# Mutating a minibinder against elongation factor Ts

The target is bacterial elongation factor Ts, the nucleotide exchange factor for EF-Tu. The site is a helical stretch and its flanking loops, where hydrophobic side chains sit among charged ones.

Target sequence, possibly a single domain: MPGIIESYIHTGNTIGVLVEISCQSDWGARTSELKALAKDIAMQVAACPTVKYVKRTDISTDLVRQEKAIEMSREDLSDQPANVKEKIVRQRVEKRLKEMSLYEQPYIRDLNITVEDLVKLHIAKLSENIQVCRFVRFMVGESANPSPPTSGSGVPRKPLPNPPEPLASEEKLE

Starting 64-residue minibinder: MSEYEKKIYRQYRRNIRKVLEQGLLSLEELQEVEDLFKKHPEFRLLYEAFLEVKKEQEKKEKKQ

Folding the sequences together gives this model.
């Protein structure tokens, strides 16, 4: 299947993203428009640390059940009637799953549209069946190899700013 | 509209027709993002092309 892989390294070099985008033809894969979209998607992934899936439908039913169990067990709901608690849990789970889905995120360069809308615009523009296939994001300090901090250097939770501001000049192209 | 822009506009109309013909997006899906076309100057030609193709689709439905 034709497509491209694009990368983004955020300023400061603590976040790196790879994204794969597919399309229908080798011509589509070579366009500067698809390459720019892929870079925008990679930057979006870097900006949204809660995003772990491309689409809402990629989230397994097992994960949904796990998120529901977590929200049901929260102590702030222990005093609520069962029907109110279930309604609140449903809303919290839906918000959580939305936050995990790339396609449902507000696009960082125009918060009035979603990433899915941006993809649809490019499908219309290029007449290609464009899909975000997958991504990976590395963040410094999230390794699966735990190293207890013994040096006093501390690893604070270094939350990214709500969106990282890309310094890439792509936003400045007219 | 310059000759260059006219060429791009004609290309966008062909692209949108192809999208609908191939079922990549439905007309309803394109209409859902119509306001995004209007809001962004870089998509203005694409928006005008979509409006023309939408009129063509409506005419075809009335003739049937």
């Amino acid at each position: 299947m034709p497509g491209i892989i694009e990368s983004y390294i955020h300023t400061g070099n603590t976040i790196g993203v790879l994204v794969e985008i597919s399309c229908q033809s080798d011509w589509g894969a070579r366009t500067s428009e698809l390459k720019a979209l892929a870079k925008d998607i990679a930057m979006q992934v870097a900006a949204c640390p809660t995003v772990k899936y491309v689409k809402r439908t990629d989230i397994s039913t097992d994960l949904v059940r796990q998120e529901k169990a977590i929200e049901m067990s929260r102590e702030d709901l222990s005093d609520q009637p069962a029907n109110v608690k279930e309604k609140i849990v449903r809303q919290r789970v839906e918000k959580r799953l939305k936050e995990m889905s790339l396609y449902e995120q507000p696009y960082i360069r125009d918060l009035n549209i979603t990433v899915e809308d941006l993809v649809k615009l490019h499908i219309a523009k290029l007449s290609e069946n464009i899909q975000v296939c997958r991504f990976v994001r590395f963040m410094v300090g999230e390794s699966a190899n735990p190293s207890p901090p013994t040096s006093g250097s501390g690893v604070p939770r270094k939350p990214l700013p709500n969106p990282p501001e890309p310094l890439a000049s792509e936003e400045k192209l007219e | 509209m310059s000759e260059y822009e006219k060429k791009i506009y004609r290309q966008y109309r062909r692209n949108i027709r192809k999208v609908l013909e191939q079922g990549l997006l439905s007309l309803e899906e394109l209409q859902e993002v119509e306001d995004l076309f209007k809001k962004h100057p870089e998509f203005r030609l694409l928006y005008e092309a979509f409006l023309e193709v939408k009129k063509e689709q409506e005419k075809k439905e009335k003739k049937q």

The target helix presents D117, K120, L121, I123 and K125, while loops supply Q24, D110, I113 and S127 to N129. Below, Q24 and all residues numbered above 100 belong to the target, and the rest, including L24, to the binder. The structures and binding effects, however plausible, are computed rather than measured. Each mutant is built on the current lead, initially the starting design.

## E32Y and L46I

E32 in helix 2 forms a salt bridge with K120, and L46 in helix 3 rests against K125. In this mutant, predicted recognition of the target is far poorer. No reliable binding mode emerges. Losing the charge pair or adding a β-branched residue to a helix could each be responsible.

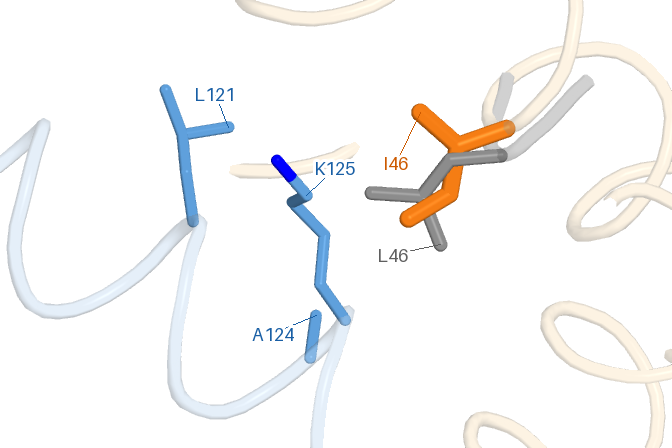
L46I near target L121, A124 and K125, with the old side chain gray, the new one orange and target residues blue. Throughout, dashed lines are the polar contacts of just the one model drawn; a bond that most other predictions lack is treated as absent in the text.

## K18Y and L36E

K18 in helix 1 touches S127, while L36 in helix 2 covers I113, D117 and L121. The predicted outcome is a large loss of affinity. The complex is too uncertain to read, but I suspect glutamate is a poor fit between hydrophobic residues and acidic D117.

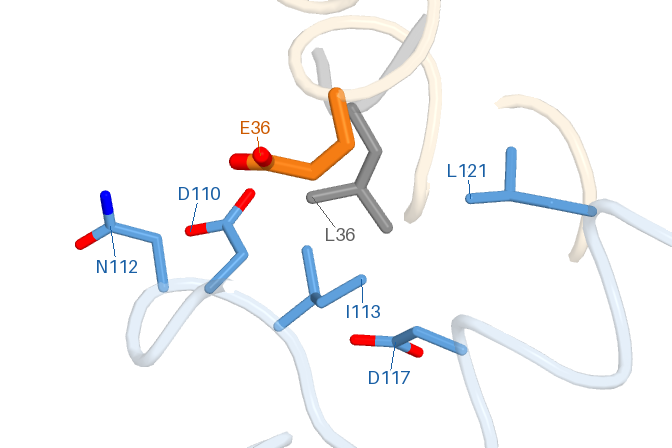
L36E near target I113, D117 and L121.

## H40Y and F43V

Loop residue H40 hydrogen-bonds to D110, and F43 in helix 3 lies against L121. As I read the prediction, this pair is a large loss for binding. The binder has no dependable placement, so contacts cannot explain why.

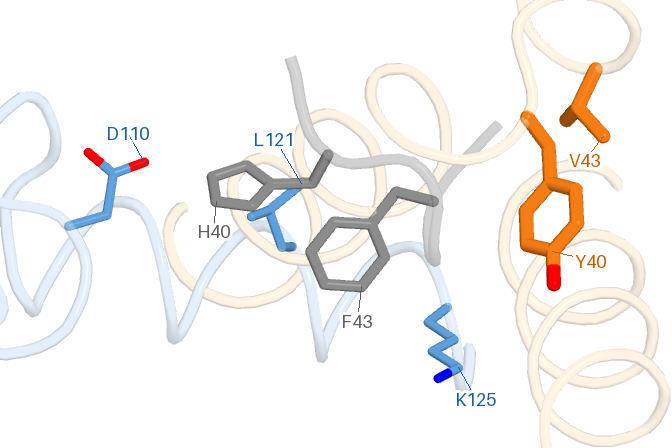
H40Y and F43V laid onto the earlier pose, with target D110, L121 and K125.

## L25P and K39D

Both are loop positions: L25 contacts K120 and I123, while K39 has no steady partner. The mutant is predicted to engage the target far less strongly than the current lead. Its docking is uncertain. Proline may distort the loop, and aspartate may repel D110.

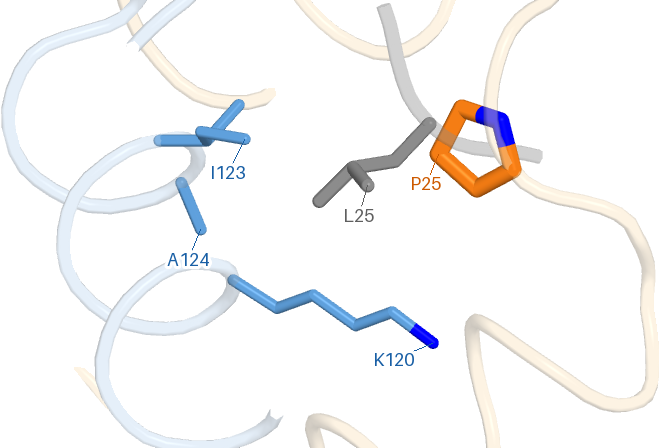
L25P laid onto the earlier pose, with target K120, I123 and A124.

## L25I and L46E

L25 sits against K120 and I123, and L46 against K125. This pair is worth a look because it is predicted to impair binding severely. No clear complex forms in the model. Although glutamate could in principle pair with K125, losing the fit of either leucine may matter more.

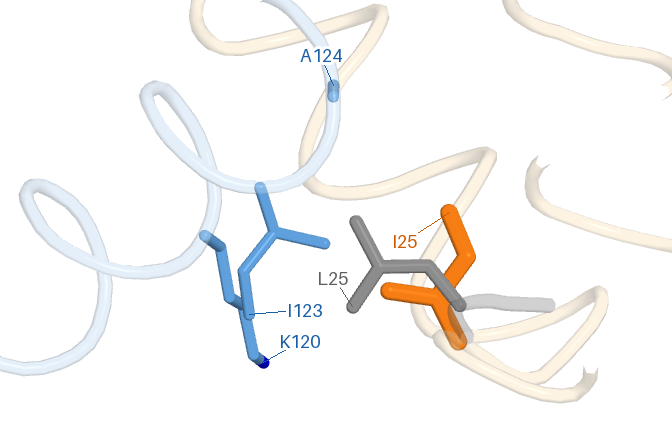
L25I near target K120, I123 and A124.

## V33H and H40R

V33 in helix 2 touches D117 and K120, and H40 hydrogen-bonds to D110. With these mutations, computed affinity falls. H33 hydrogen-bonds to D117 and R40 forms a salt bridge with D110, but the E32–K120 bridge and the L24 contact with target Q24 disappear. The new polar bonds apparently do not repay those losses.

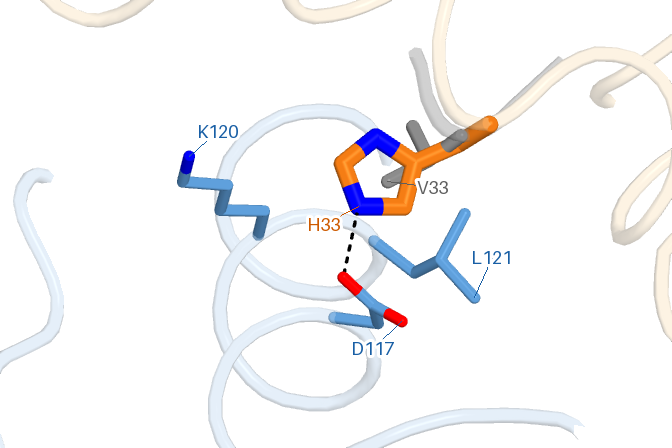
V33H near target D117, K120 and L121.

## F37I

F37 in helix 2 leans on L121. In the F37I mutant, predicted recognition is better, and it becomes the current lead. I37 only grazes L121, but L24 reaches S127, L25 reaches A124 and E29 reaches K120, while V19, V33 and H40 give up contacts. The gain may come from the interface resettling.

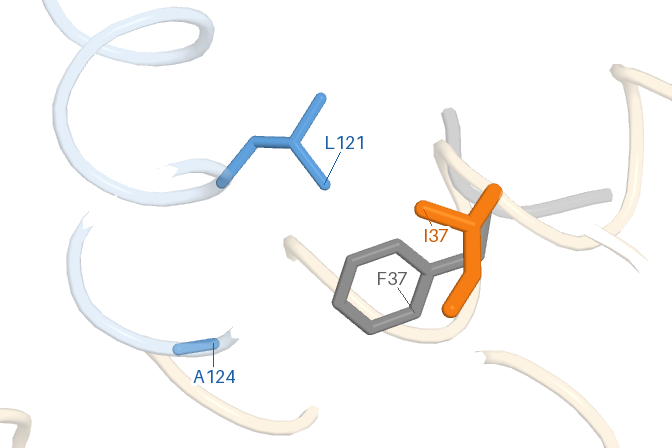
F37I near target L121 and A124.

## E34M and H40Y

E34 in helix 2 has no steady contact, and H40 now only brushes D110. The predicted outcome is a gain of affinity, and both mutations carry forward. Y40 hydrogen-bonds to D110 and M34 skims A124. V19 regains I123 and I37 settles against L121, though Y12, L25 and E29 lose contacts. Tyrosine's reach or the less polar methionine could explain the gain.

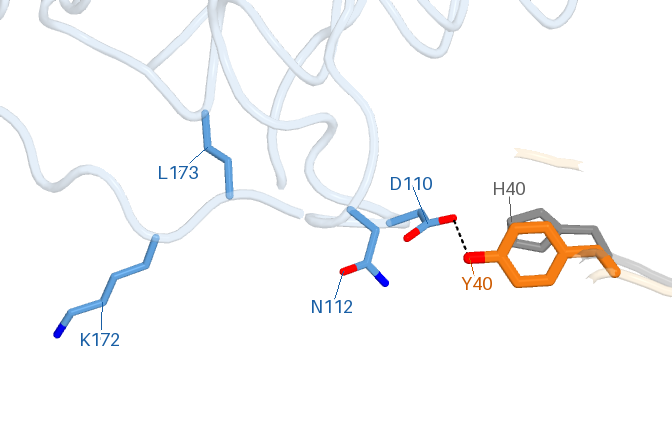
H40Y near target D110, N112, K172 and L173.

## I37F and F43V

I37 and F43 both contact L121, and I37F restores the starting residue. The way I see it, this is a predicted gain for binding, and it becomes the current lead. F37 now spans I113, D117, L118 and L121, while V43 hardly reaches L121. Y12 regains K125, and K39 forms a salt bridge with D110. The smaller valine may make room for the ring.

This design differs from the poorly faring H40Y/F43V mutant only by E34M. Position 34 therefore matters in this background, though its sparse contacts do not show why.

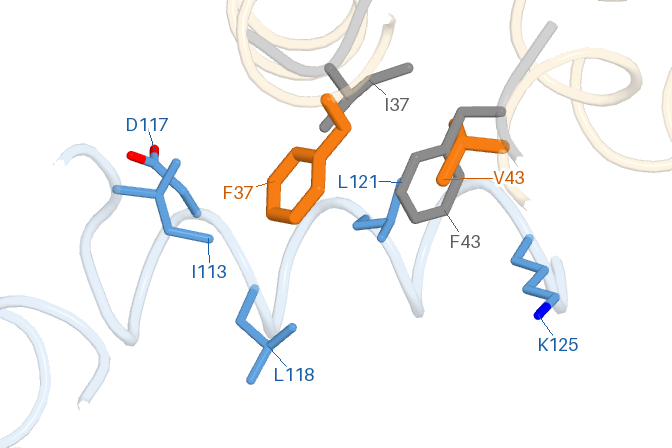
I37F and F43V near target I113, D117, L118 and L121.

## L24I and L36K

Loop residue L24 touches I123, E128 and N129, and L36 touches I113 and D117. The mutant is expected to engage the target about as strongly as the current lead, and is not kept. I24 retains only N129, while K36 forms a salt bridge with D117, which may offset the reduced packing.

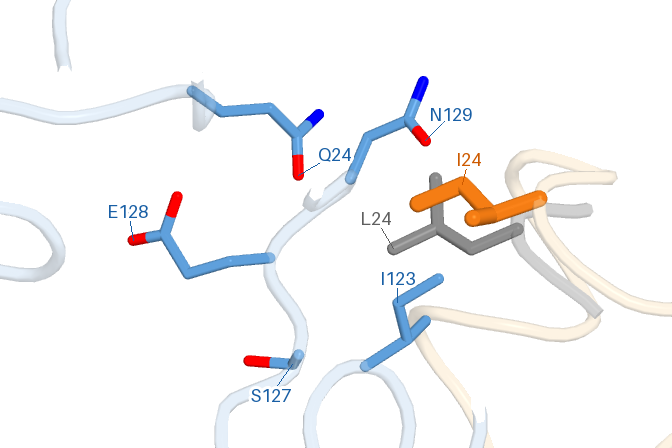
Binder L24I near target Q24, I123, E128 and N129.

## Y12G and K18T

In helix 1, Y12 lies against K125 and K18 against S127. This pair is interesting because it hardly moves predicted binding, so the current lead stays. G12 loses its contact, T18 keeps S127, and L46 picks up A124. The tyrosine ring seems dispensable here.

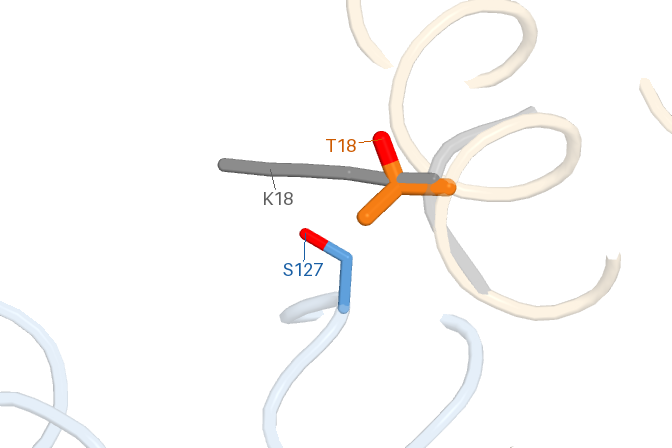
K18T beside target S127.

## N15I

N15 in helix 1 hydrogen-bonds to S127 and the K125 backbone. With N15I, predicted affinity falls sharply. No credible binding geometry remains. Isoleucine's side chain cannot make those bonds, which suggests they anchor the binder at the end of the target helix.

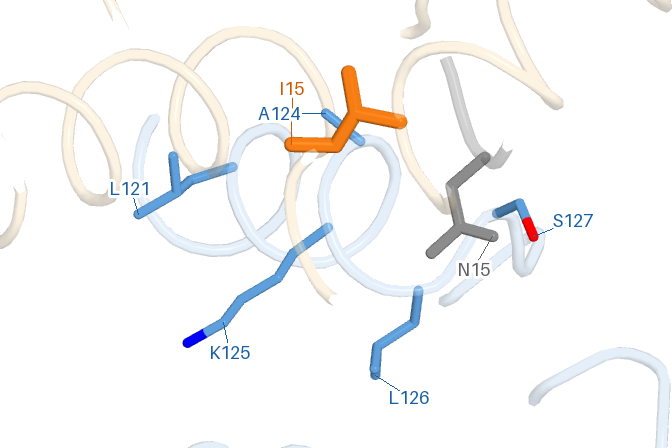
N15I laid onto the earlier pose, with target K125, L126 and S127.

## Y40D and L46F

Y40 hydrogen-bonds to D110, and L46 contacts K125. In this mutant, modelled recognition is poorer. F46 touches both A124 and K125, and V19 shifts from I123 to A124. D40 has no steady partner and the K39–D110 bridge is lost, plausibly because the two aspartates repel.

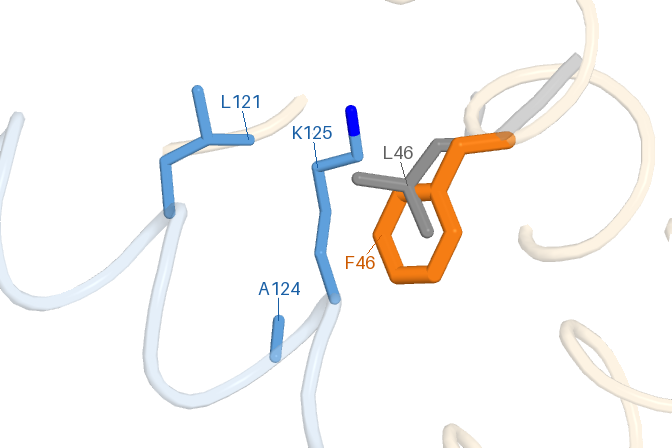
L46F near target L121, A124 and K125.

## K18R

K18 rests on S127. The predicted outcome is essentially no change in affinity, and lysine stays. R18 makes the same contact with the same charge, so its larger head group probably adds little.

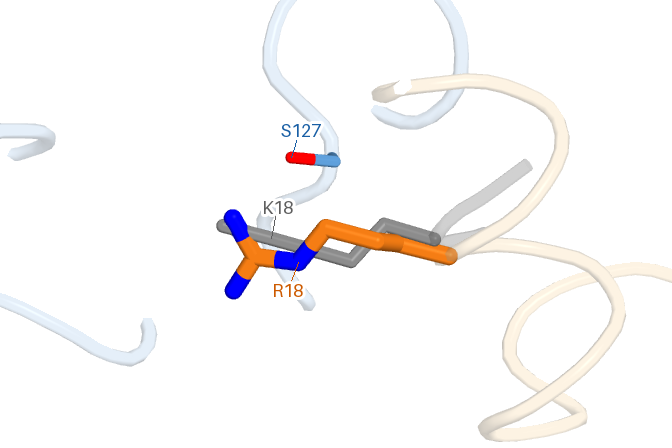
K18R beside target S127.

## Y12W and L24H

Y12 contacts K125, while L24 sits among I123, E128 and N129. I read this pair as a large predicted loss for binding. No trustworthy contacts can be assigned. Histidine may be too polar beside I123, or tryptophan too bulky at position 12.

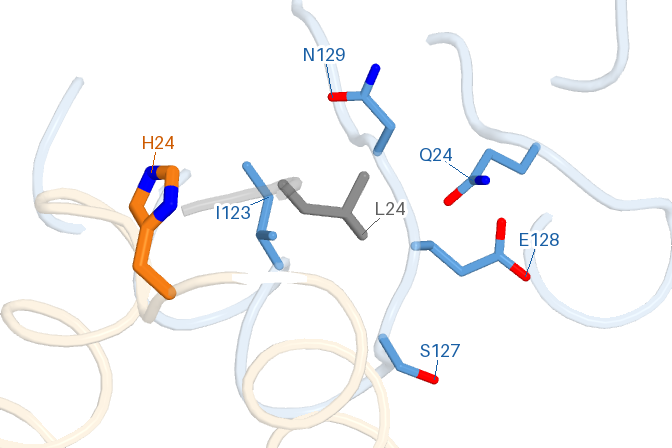
Binder L24H laid onto the earlier pose, with target Q24, I123, E128 and N129.

## Y40F and L46Y

Y40 bonds to D110, and L46 lies along K125. The mutant is predicted to engage the target far less strongly than the current lead. F40, lacking the hydroxyl, touches I113 instead, while Y46 keeps K125. The Y12–K125 and V19–I123 contacts go, as does the hydrogen bond from Q22 to target Q24. New contacts from N15 and V19 apparently cannot compensate, and either mutation could drive the shift.

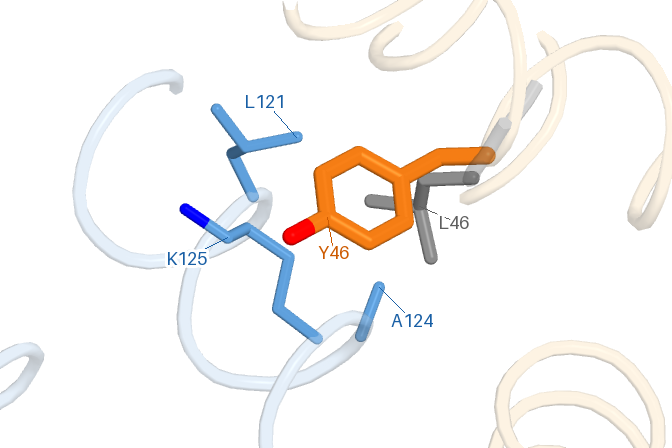
L46Y near target L121, A124 and K125.

## N15I and L24I

N15 bonds to K125 and S127, and L24 contacts I123, E128 and N129. This pair deserves a look because it badly impairs predicted binding. The binder's placement is again unresolved. N15I alone does the same, so the likely reading is that L24I cannot rescue it.

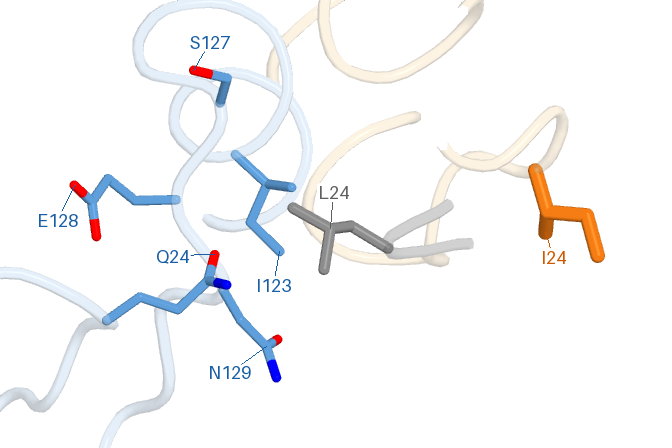
Binder L24I laid onto the earlier pose, with target Q24, I123, E128 and N129.

## The resulting design

The best design carries E34M, H40Y and F43V, with position 37 back to phenylalanine. It is predicted to bind far better than the start, through a confidently modelled interface.

Final sequence: MSEYEKKIYRQYRRNIRKVLEQGLLSLEELQEVMDLFKKYPEVRLLYEAFLEVKKEQEKKEKKQ

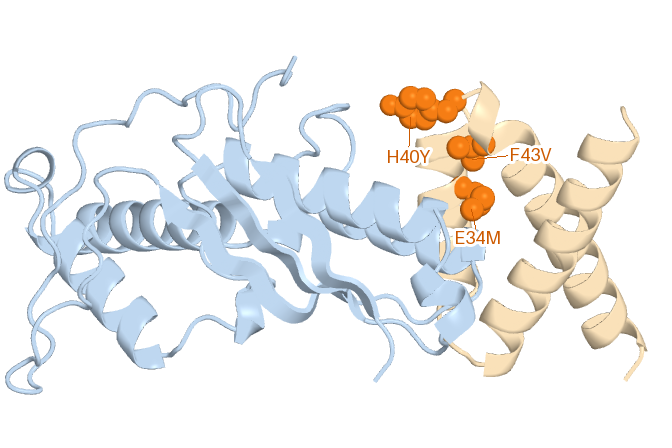
The final complex, with the target pale blue, the binder pale orange and the side chains changed by E34M, H40Y and F43V as orange spheres.

## What this target wants

The predictions favor a hydrophobic center: V19, L24 and L25 around target I123, and V33, L36 and F37 across the patch from I113 to L121. F37 reaches furthest with M34, Y40 and a small V43 present together. Leucine suits position 46 against K125, since every replacement comes with a predicted loss, though always alongside another mutation.

At the edges, they favor matched polar groups. The clearest case is N15 bonding to S127 and the K125 backbone. Y40 and K39 serve D110, Q22 meets target Q24, and E29 pairs with K120. Position 18 is fairly tolerant, and position 12 seems able to shrink.

The predictions argue against a hydrophobic replacement for N15 and, less certainly because the mutations come in pairs, against acids facing D110 or D117, proline at 25, histidine at 24 and aromatics at 46. They also favor judging mutations in context, since a pair that fares badly in one background can belong to the best design in another.